# Substitutions in a nanobody against a Saprospirales cytochrome c protein

The target is a cytochrome c domain-containing protein from Saprospirales. Its site consists of a short helical stretch and two loop segments.

Target sequence: MKWKTPILLISLLSLLIWISCRDDPYKQGRILYQNFCASCHMDDGSGLQGVMPPLANADYVAENQDRLACIIRYGMEGPVVVNDTTYNQQMAGIPQLTDFEVTNIINYINHSWGNDYGYMPYADVKAALEECKP

Starting nanobody: EVQLVESGGGLVQPGGSLTLSCAASGSNFIFNIMAWYRQAPGKKRELVAGITSDLTPGYMDSVKGRFTISRDNAKNSVYLQMNSLRAEDTAVYYCAALLLAGRLIIYWGQGTLVTVSS

Computed backbone of the complex, before any changes:
Amino acid sequence: MKWKTPILLISLLSLLIWISCRDDPYKQGRILYQNFCASCHMDDGSGLQGVMPPLANADYVAENQDRLACIIRYGMEGPVVVNDTTYNQQMAGIPQLTDFEVTNIINYINHSWGNDYGYMPYADVKAALEECKP
Amino acid sequence: EVQLVESGGGLVQPGGSLTLSCAASGSNFIFNIMAWYRQAPGKKRELVAGITSDLTPGYMDSVKGRFTISRDNAKNSVYLQMNSLRAEDTAVYYCAALLLAGRLIIYWGQGTLVTVSS
């Protein structure tokens, strides 16, 4: 009688633990973002108005998905308008990031802080990075 | 061998004022962004204010209207005027200089302690 009850409880606990470990598809992108991006764009993607553009709820990011890979790898120069604010600072590229790491960062940005900019496939990032080399 | 040296920290009563200064030495770069961060006990370092090389300032909401950032590019210096100080402003304040040199380089100062206590 009591033997079967402990087995059922252990099985339910194992399932709950397993579900929790598998529910963060953007963990790698978050770690990369924290290491390479958050010093300027902040953990919450807010940036600093007038100084460092936001990535959270950012019209430029939503409208320029095809440019993000090249911007991350090679940087960009201003001026750029984000949510009606002009930013005239250079952004440094991060050339040491792999194509996979760039993809993971983009998808973390695209699905964080209320963003819903869509999924960016690895193949599209790889193709974009081959085209934006000088 | 860029070095950032902060000064101006100290003990002040609530509602008081302090001016922090930070001078960069060891280069003649004009840094793309100079900024102040702070770290309160038991908390992560957080951005307070930043200023671009063309003198555009930015502030976090928690300090808007109370703090003023300025910089002098000829002296490679950045300043933080802190008015209407509150107990929650108590922290070690760190100067940072952000340079684009093919990649982002962030230089940090050693920090200066600001204590706001009644």

The target's helix supplies Ser39 and Cys40, and the loop segments span Met42 to Met52 and Asn88 to Pro95. Numbering is sequential along each chain and follows no antibody scheme.

All structures and outcomes here come from computation, not from measurement. Each round substitutes residues in the binder's recognition loops (CDRs) and compares the variant with the reference, the best design so far.

## Round 1: Ile33→Glu + Gly50→Ser

Ile33 in CDR1 rests against target Val51 and Met52, while Gly50 in CDR2 grazes target Leu48 and Val51. The pair is predicted to destabilize the complex severely, and no reliable binding arrangement emerges. Burying a charge against nonpolar residues is probably costly, and serine may also crowd the interface.

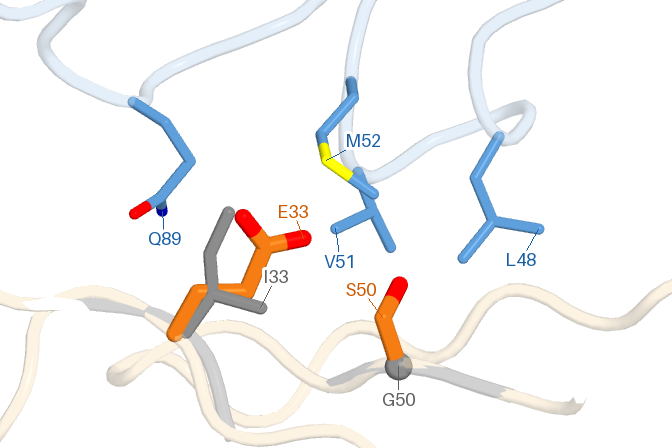
Ile33→Glu + Gly50→Ser overlaid on the reference pose, with old side chains gray, new ones orange, and target Leu48, Val51, Met52 and Gln89 blue. Only one of the repeated predictions is pictured each time, with dashes for its possible hydrogen bonds; the text follows the consensus of the predictions, so the two can differ.

## Round 2: Asn32→Asp + Ile33→Asn + Tyr59→Asn

In CDR1, Asn32 brushes target Gln89 and Ile33 covers target Val51 and Met52. Tyr59 in CDR2 skims target Leu48. The prediction is a less stable complex.

Asp32 has no persistent contact, Asn33 and Asn59 touch the target only lightly, and binder Met60 no longer packs against target Leu48. Lost hydrophobic packing at position 33 is a plausible cause.

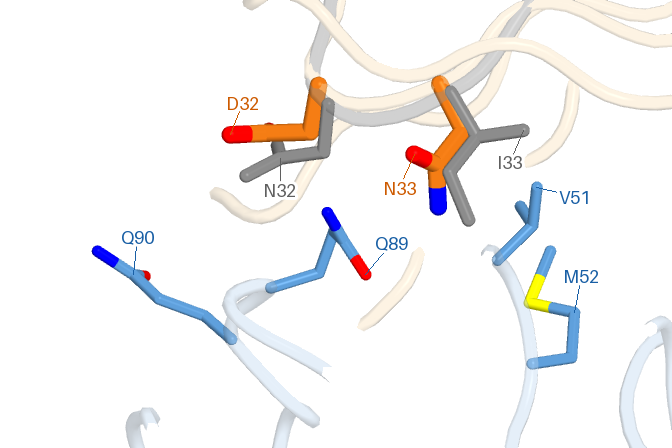
Ile33→Asn + Asn32→Asp with target Val51, Met52, Gln89 and Gln90.

## Round 3: Arg103→Glu

Arg103 in CDR3 lightly touches target Ala92 and Gly93. Reversing its charge leaves predicted stability essentially unchanged, and the reference stays. Glu103 only grazes target Ala92, suggesting that neither side chain contributes much in this setting.

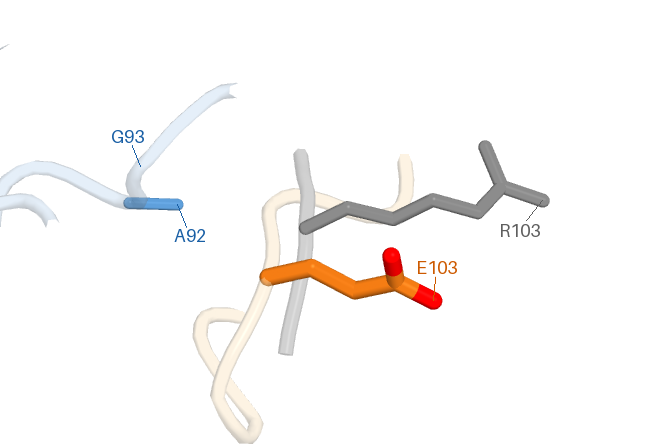
Arg103→Glu with target Ala92 and Gly93.

## Round 4: Gly58→Pro

Gly58 in CDR2 makes glancing contact with target Leu48, Gln49 and Val51. Proline is predicted to destabilize the complex greatly, and the binder cannot be placed reliably. Its ring adds bulk and restricts the backbone, either of which could spoil a close approach to this target loop.

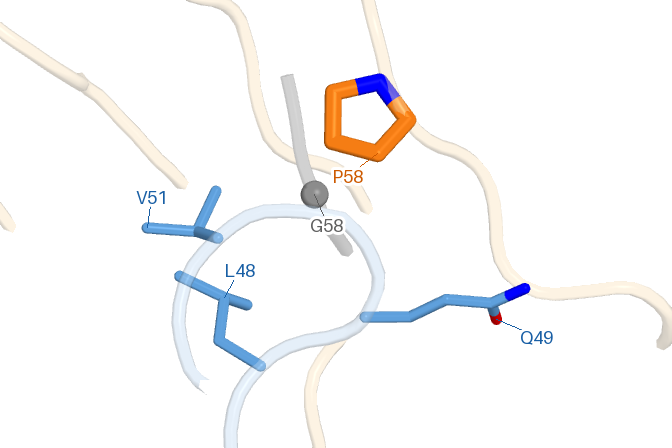
Gly58→Pro with target Leu48, Gln49 and Val51.

## Round 5: Thr56→Asn + Tyr59→Leu + Leu104→Trp

In CDR2, Thr56 lies against target Gly50 and Tyr59 skims target Leu48. Leu104 in CDR3 brushes target Ser39, Cys40 and Ala92. Together the substitutions are predicted to destabilize the complex.

Asn56 hydrogen-bonds to the backbone of target Gly50, Leu59 keeps its light contact, and Trp104 grazes target Gln89 through Ala92. The new bond may not repay the lost packing, since polar groups must shed water to pair.

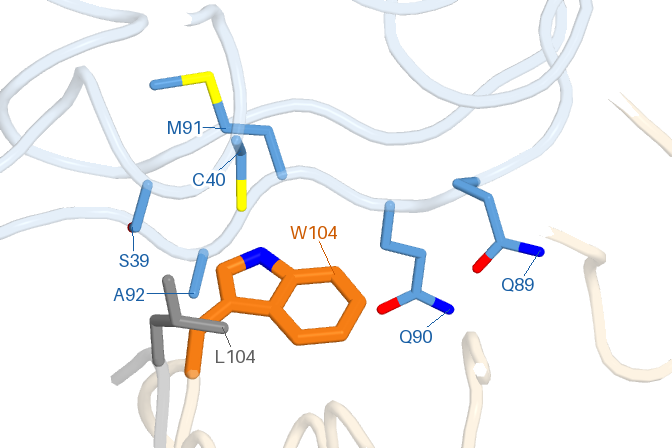
Leu104→Trp with target Ser39, Cys40 and Gln89 through Ala92.

## Round 6: Gly50→Phe + Leu104→Arg

Binder Gly50 grazes target Leu48 and Val51, and Leu104 has faint contacts with target Ser39, Cys40 and Ala92. A large loss of stability is predicted, with no dependable binding geometry. The phenyl ring may not fit, although the added charge could also contribute.

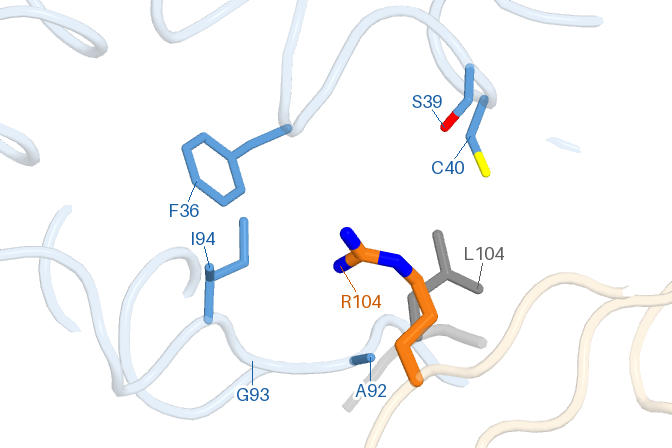
Leu104→Arg overlaid on the reference pose, with target Phe36, Ser39, Cys40, Ala92, Gly93 and Ile94.

## Round 7: Asn28→Thr + Thr56→Ile + Leu98→Phe

Asn28 in CDR1 has no consistent partner, Thr56 rests on target Gly50, and Leu98 in CDR3 just reaches target Cys40. This combination is predicted to stabilize the complex and becomes the reference.

Thr28 stays out of steady contact, Ile56 keeps the packing on target Gly50, and Phe98 presses against target Cys40. Isoleucine may cover the exposed glycine better than threonine does, but this round cannot apportion the gain.

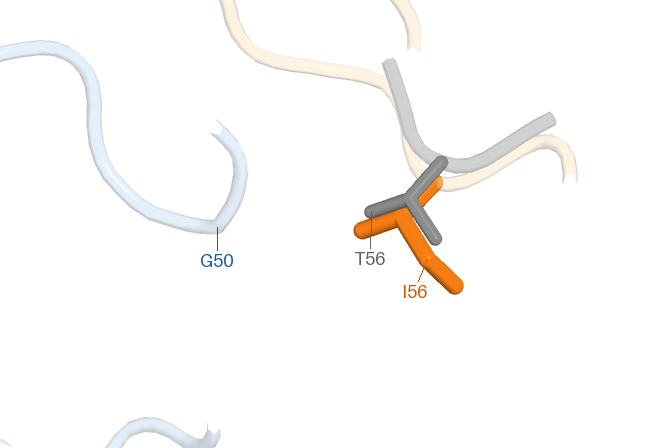
Thr56→Ile with target Gly50.

## Round 8: Ile51→Trp + Tyr59→Ile

In CDR2, Ile51 has no regular target contact and Tyr59 skims target Leu48. Replacing both is predicted to destabilize the complex sharply.

Their own contacts change little, but binder Met60 loses its packing on target Leu48. Position 51 usually faces the nanobody's core, so tryptophan might distort CDR2 from within.

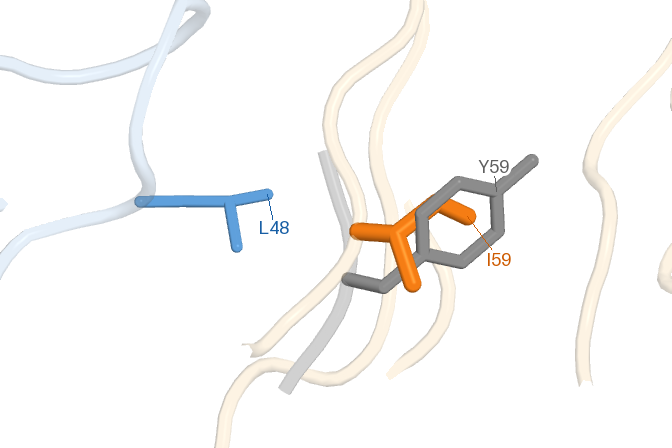
Tyr59→Ile with target Leu48.

## Round 9: Gly50→Ile + Ile56→Thr + Ile106→Asn

Binder Gly50 brushes target Leu48 and Val51, Ile56 covers target Gly50, and Ile106 in CDR3 grazes target Ser39. The predicted complex is far less stable and has no trustworthy arrangement. Because the starting design accommodates Thr56, suspicion falls on the other two substitutions.

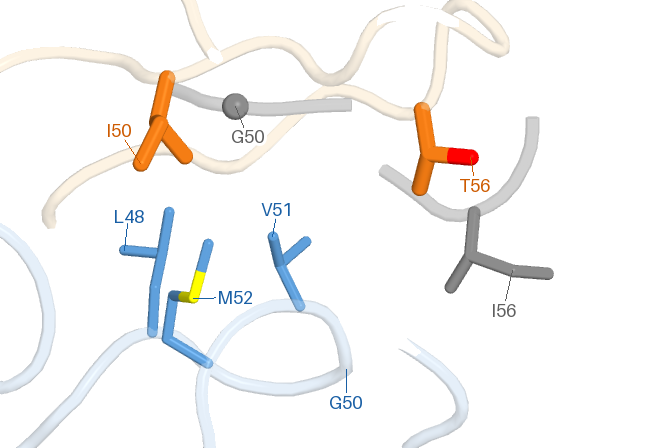
Gly50→Ile + Ile56→Thr with target Leu48, Gly50, Val51 and Met52.

## Round 10: Gly50→Val

Only binder Gly50, in light contact with target Leu48 and Val51, changes here. Valine is predicted to destabilize the complex severely, leaving the binder's placement uncertain. This isolates the position: there is probably no room for a side chain, which also fits the serine, phenylalanine and isoleucine variants.

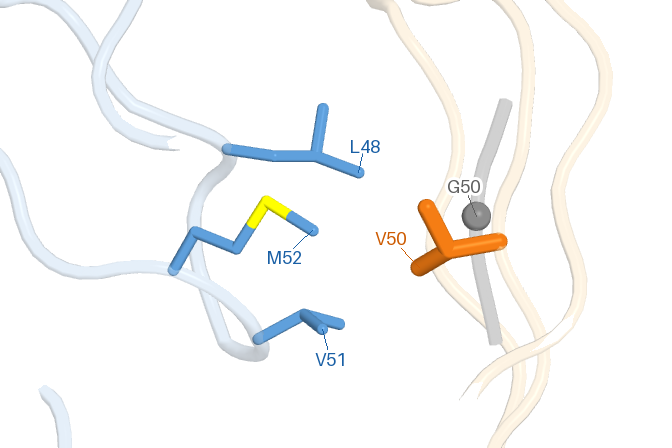
Gly50→Val with target Leu48, Val51 and Met52.

## Round 11: Phe98→Leu

Phe98 sits against target Cys40. Restoring leucine is predicted to stabilize the complex, and this variant, retaining Thr28 and Ile56, becomes the reference.

Leu98 only brushes target Cys40 and Met52, and binder Met60 gives up its packing on target Leu48. However, binder Leu47 now packs against target Met52, and binder Gly102 forms a backbone-to-backbone hydrogen bond with target Gly93. Leucine may let neighboring surfaces settle together. The gain in round 7 therefore probably comes from Ile56, Thr28 or both.

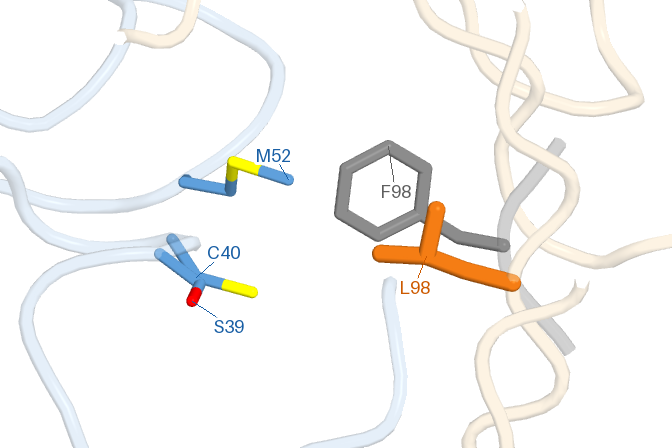
Phe98→Leu with target Ser39, Cys40 and Met52.

## Round 12: Asn32→Asp + Arg103→Glu

In this reference Asn32 lacks a steady contact, while Arg103 grazes target Ala92 and Gly93. The two acidic substitutions are predicted to stabilize the complex, and both are carried forward.

Asp32 lightly touches target Gln89, and Glu103 packs against target Pro95, presumably through its methylene groups. That contact may help, but Arg103→Glu alone is neutral in round 3, so the gain may depend on Asp32 or the changed background.

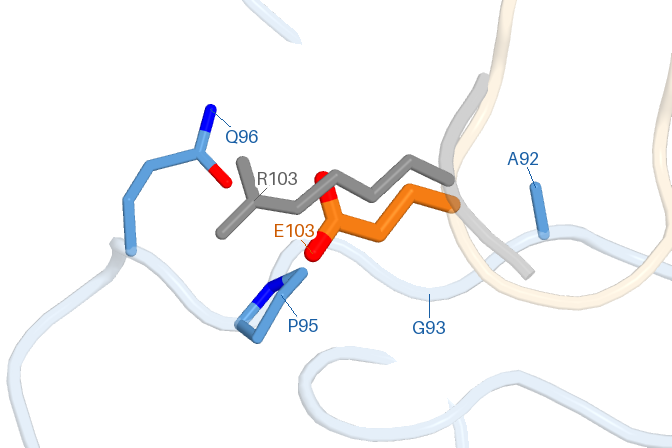
Arg103→Glu with target Ala92, Gly93, Pro95 and Gln96.

## Round 13: Asp54→Ile + Ile56→Trp + Leu98→Val

Asp54 in CDR2 skims target Asn88 and Gln89, Ile56 covers target Gly50, and Leu98 brushes target Cys40 and Met52. Strong destabilization of the complex is predicted.

Ile54 and Val98 make no lasting contacts, Trp56 merely grazes target Gly50 and Val51, and binder Glu103 stops packing against target Pro95. Tryptophan may be too bulky and valine too short, though their effects cannot be separated.

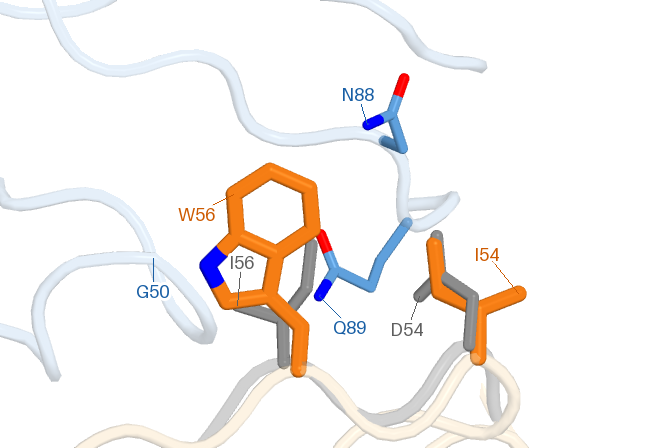
Ile56→Trp + Asp54→Ile with target Gly50, Asn88 and Gln89.

## Round 14: Gly50→Trp + Ile106→Ser

Binder Gly50 lightly meets target Leu48 and Val51, and Ile106 just reaches target Ser39. These substitutions are predicted to destabilize the complex greatly, and no convincing arrangement appears. Tryptophan probably overfills a space that seems too tight for valine, while Ser106's share is unknown.

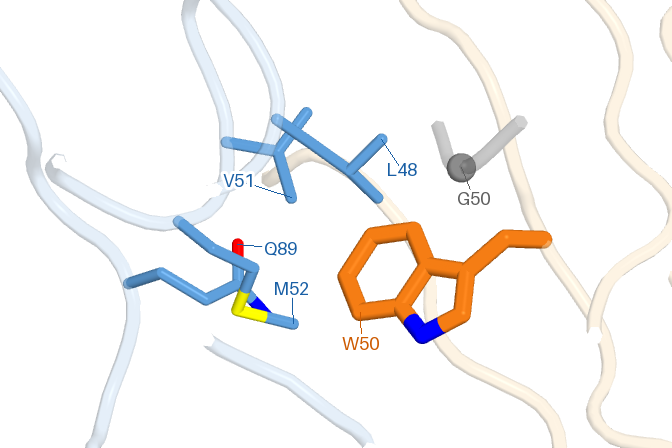
Gly50→Trp with target Leu48, Val51, Met52 and Gln89.

## Round 15: Leu100→Val + Ile106→Asn

Leu100 in CDR3 rests on target Gln90 and shares a backbone hydrogen bond with target Ala92, while Ile106 grazes target Ser39. Predicted stability falls steeply.

Val100 and Asn106 still meet target Gln90 and Ser39, respectively. Yet the backbone bonds to target Ala92 and Gly93 disappear, as does binder Glu103's packing on target Pro95. Valine's branch near the backbone or the polar Asn106 may reshape CDR3.

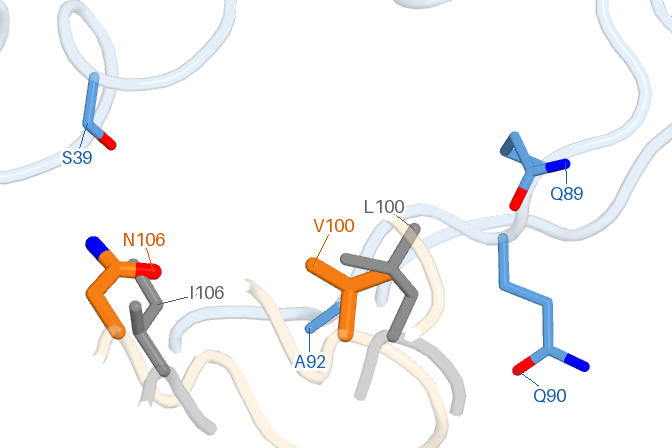
Leu100→Val + Ile106→Asn with target Ser39, Gln89, Gln90 and Ala92.

## Round 16: Gly58→Asn + Leu104→Tyr

Gly58 skims target Leu48, Gln49 and Val51, and Leu104 now lies against target Ala92. The pair is predicted to destabilize the complex severely, leaving no reliable pose. As with proline, position 58 may lack room for asparagine, and tyrosine could also crowd target Ala92.

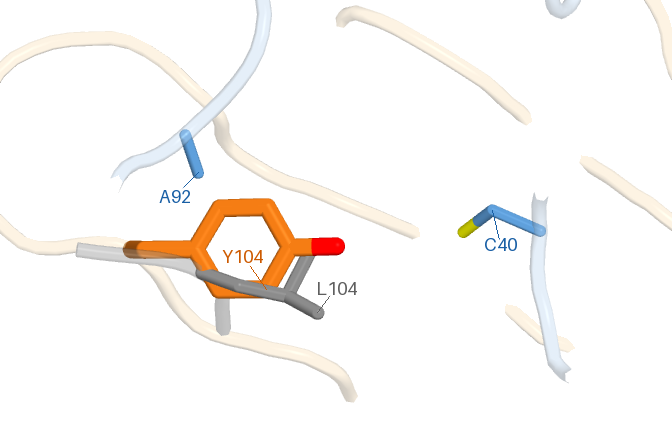
Leu104→Tyr overlaid on the reference pose, with target Cys40 and Ala92.

## Round 17: Leu98→Met + Ala101→Arg + Gly102→Pro

Within CDR3, Leu98 brushes target Cys40 and Met52, Ala101 grazes target Gln90, and Gly102 hydrogen-bonds to target Gly93. The variant is predicted to destabilize the complex, so the reference stands.

Met98 and Arg101 gain packing on target Met52 and Gln90, respectively, but Pro102 only skims target Ala92 and Gly93. Proline is rigid and lacks an amide hydrogen, and the lost backbone bond may outweigh the added packing.

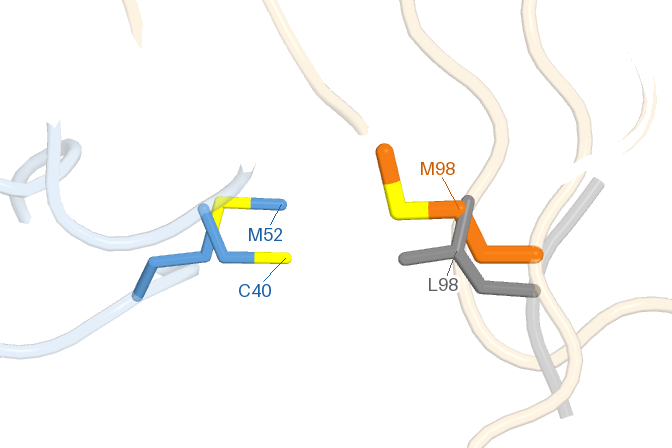
Leu98→Met with target Cys40 and Met52.

## Asn28→Thr + Asn32→Asp + Thr56→Ile + Arg103→Glu

The best design overall comes from round 12. Its four substitutions together are predicted to stabilize the complex greatly relative to the start, and its interface is modelled with confidence.

Final nanobody: EVQLVESGGGLVQPGGSLTLSCAASGSTFIFDIMAWYRQAPGKKRELVAGITSDLIPGYMDSVKGRFTISRDNAKNSVYLQMNSLRAEDTAVYYCAALLLAGELIIYWGQGTLVTVSS

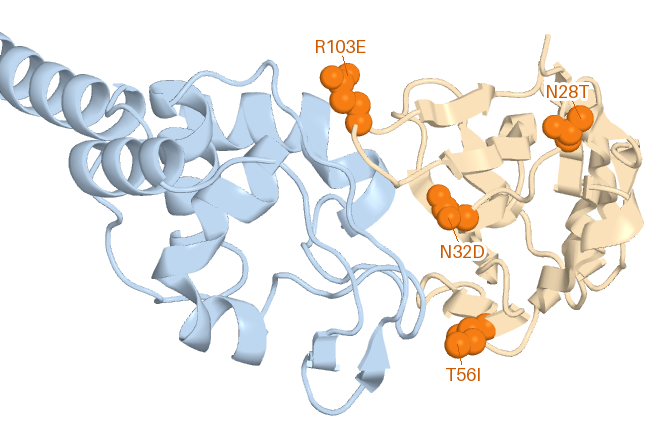
The final complex, with the target pale blue, the binder pale orange, and side chains that differ from the start as orange spheres.

## What this target wants from a binder

Against the target's first loop, the predictions favor close, mostly nonpolar packing. Binder Ile33 covers target Val51 and Met52, Thr52 meets target Val51 and Gln89, and Ile56 lies on target Gly50. Glycine is favored at binder positions 50 and 58, despite their faint contacts.

Along the second loop, the predictions favor a CDR3 that pairs its backbone with the target's, through Leu100 to target Ala92 and Gly102 to target Gly93. The side chains of Leu100, Glu103 and Leu104 rest on target Gln90, Pro95 and Ala92, respectively. Glu103 is favored in company with Asp32, and leucine is preferred to phenylalanine at position 98.

The binder's framework, never varied here, completes the modelled interface. Tyr37 hydrogen-bonds to the backbone of target Ser39, Lys44 forms a salt bridge with target Asp43, and Leu47 nestles among target Cys40, Met42, Leu48 and Met52.

The predictions argue most clearly against replacing binder Gly50 or Gly58. Less certainly, because the substitutions come in groups, they disfavor polar residues at 33 and 106, tryptophan at 51 or 56, larger residues at 104, replacing Tyr59, and changes that cost CDR3 its backbone hydrogen bonds.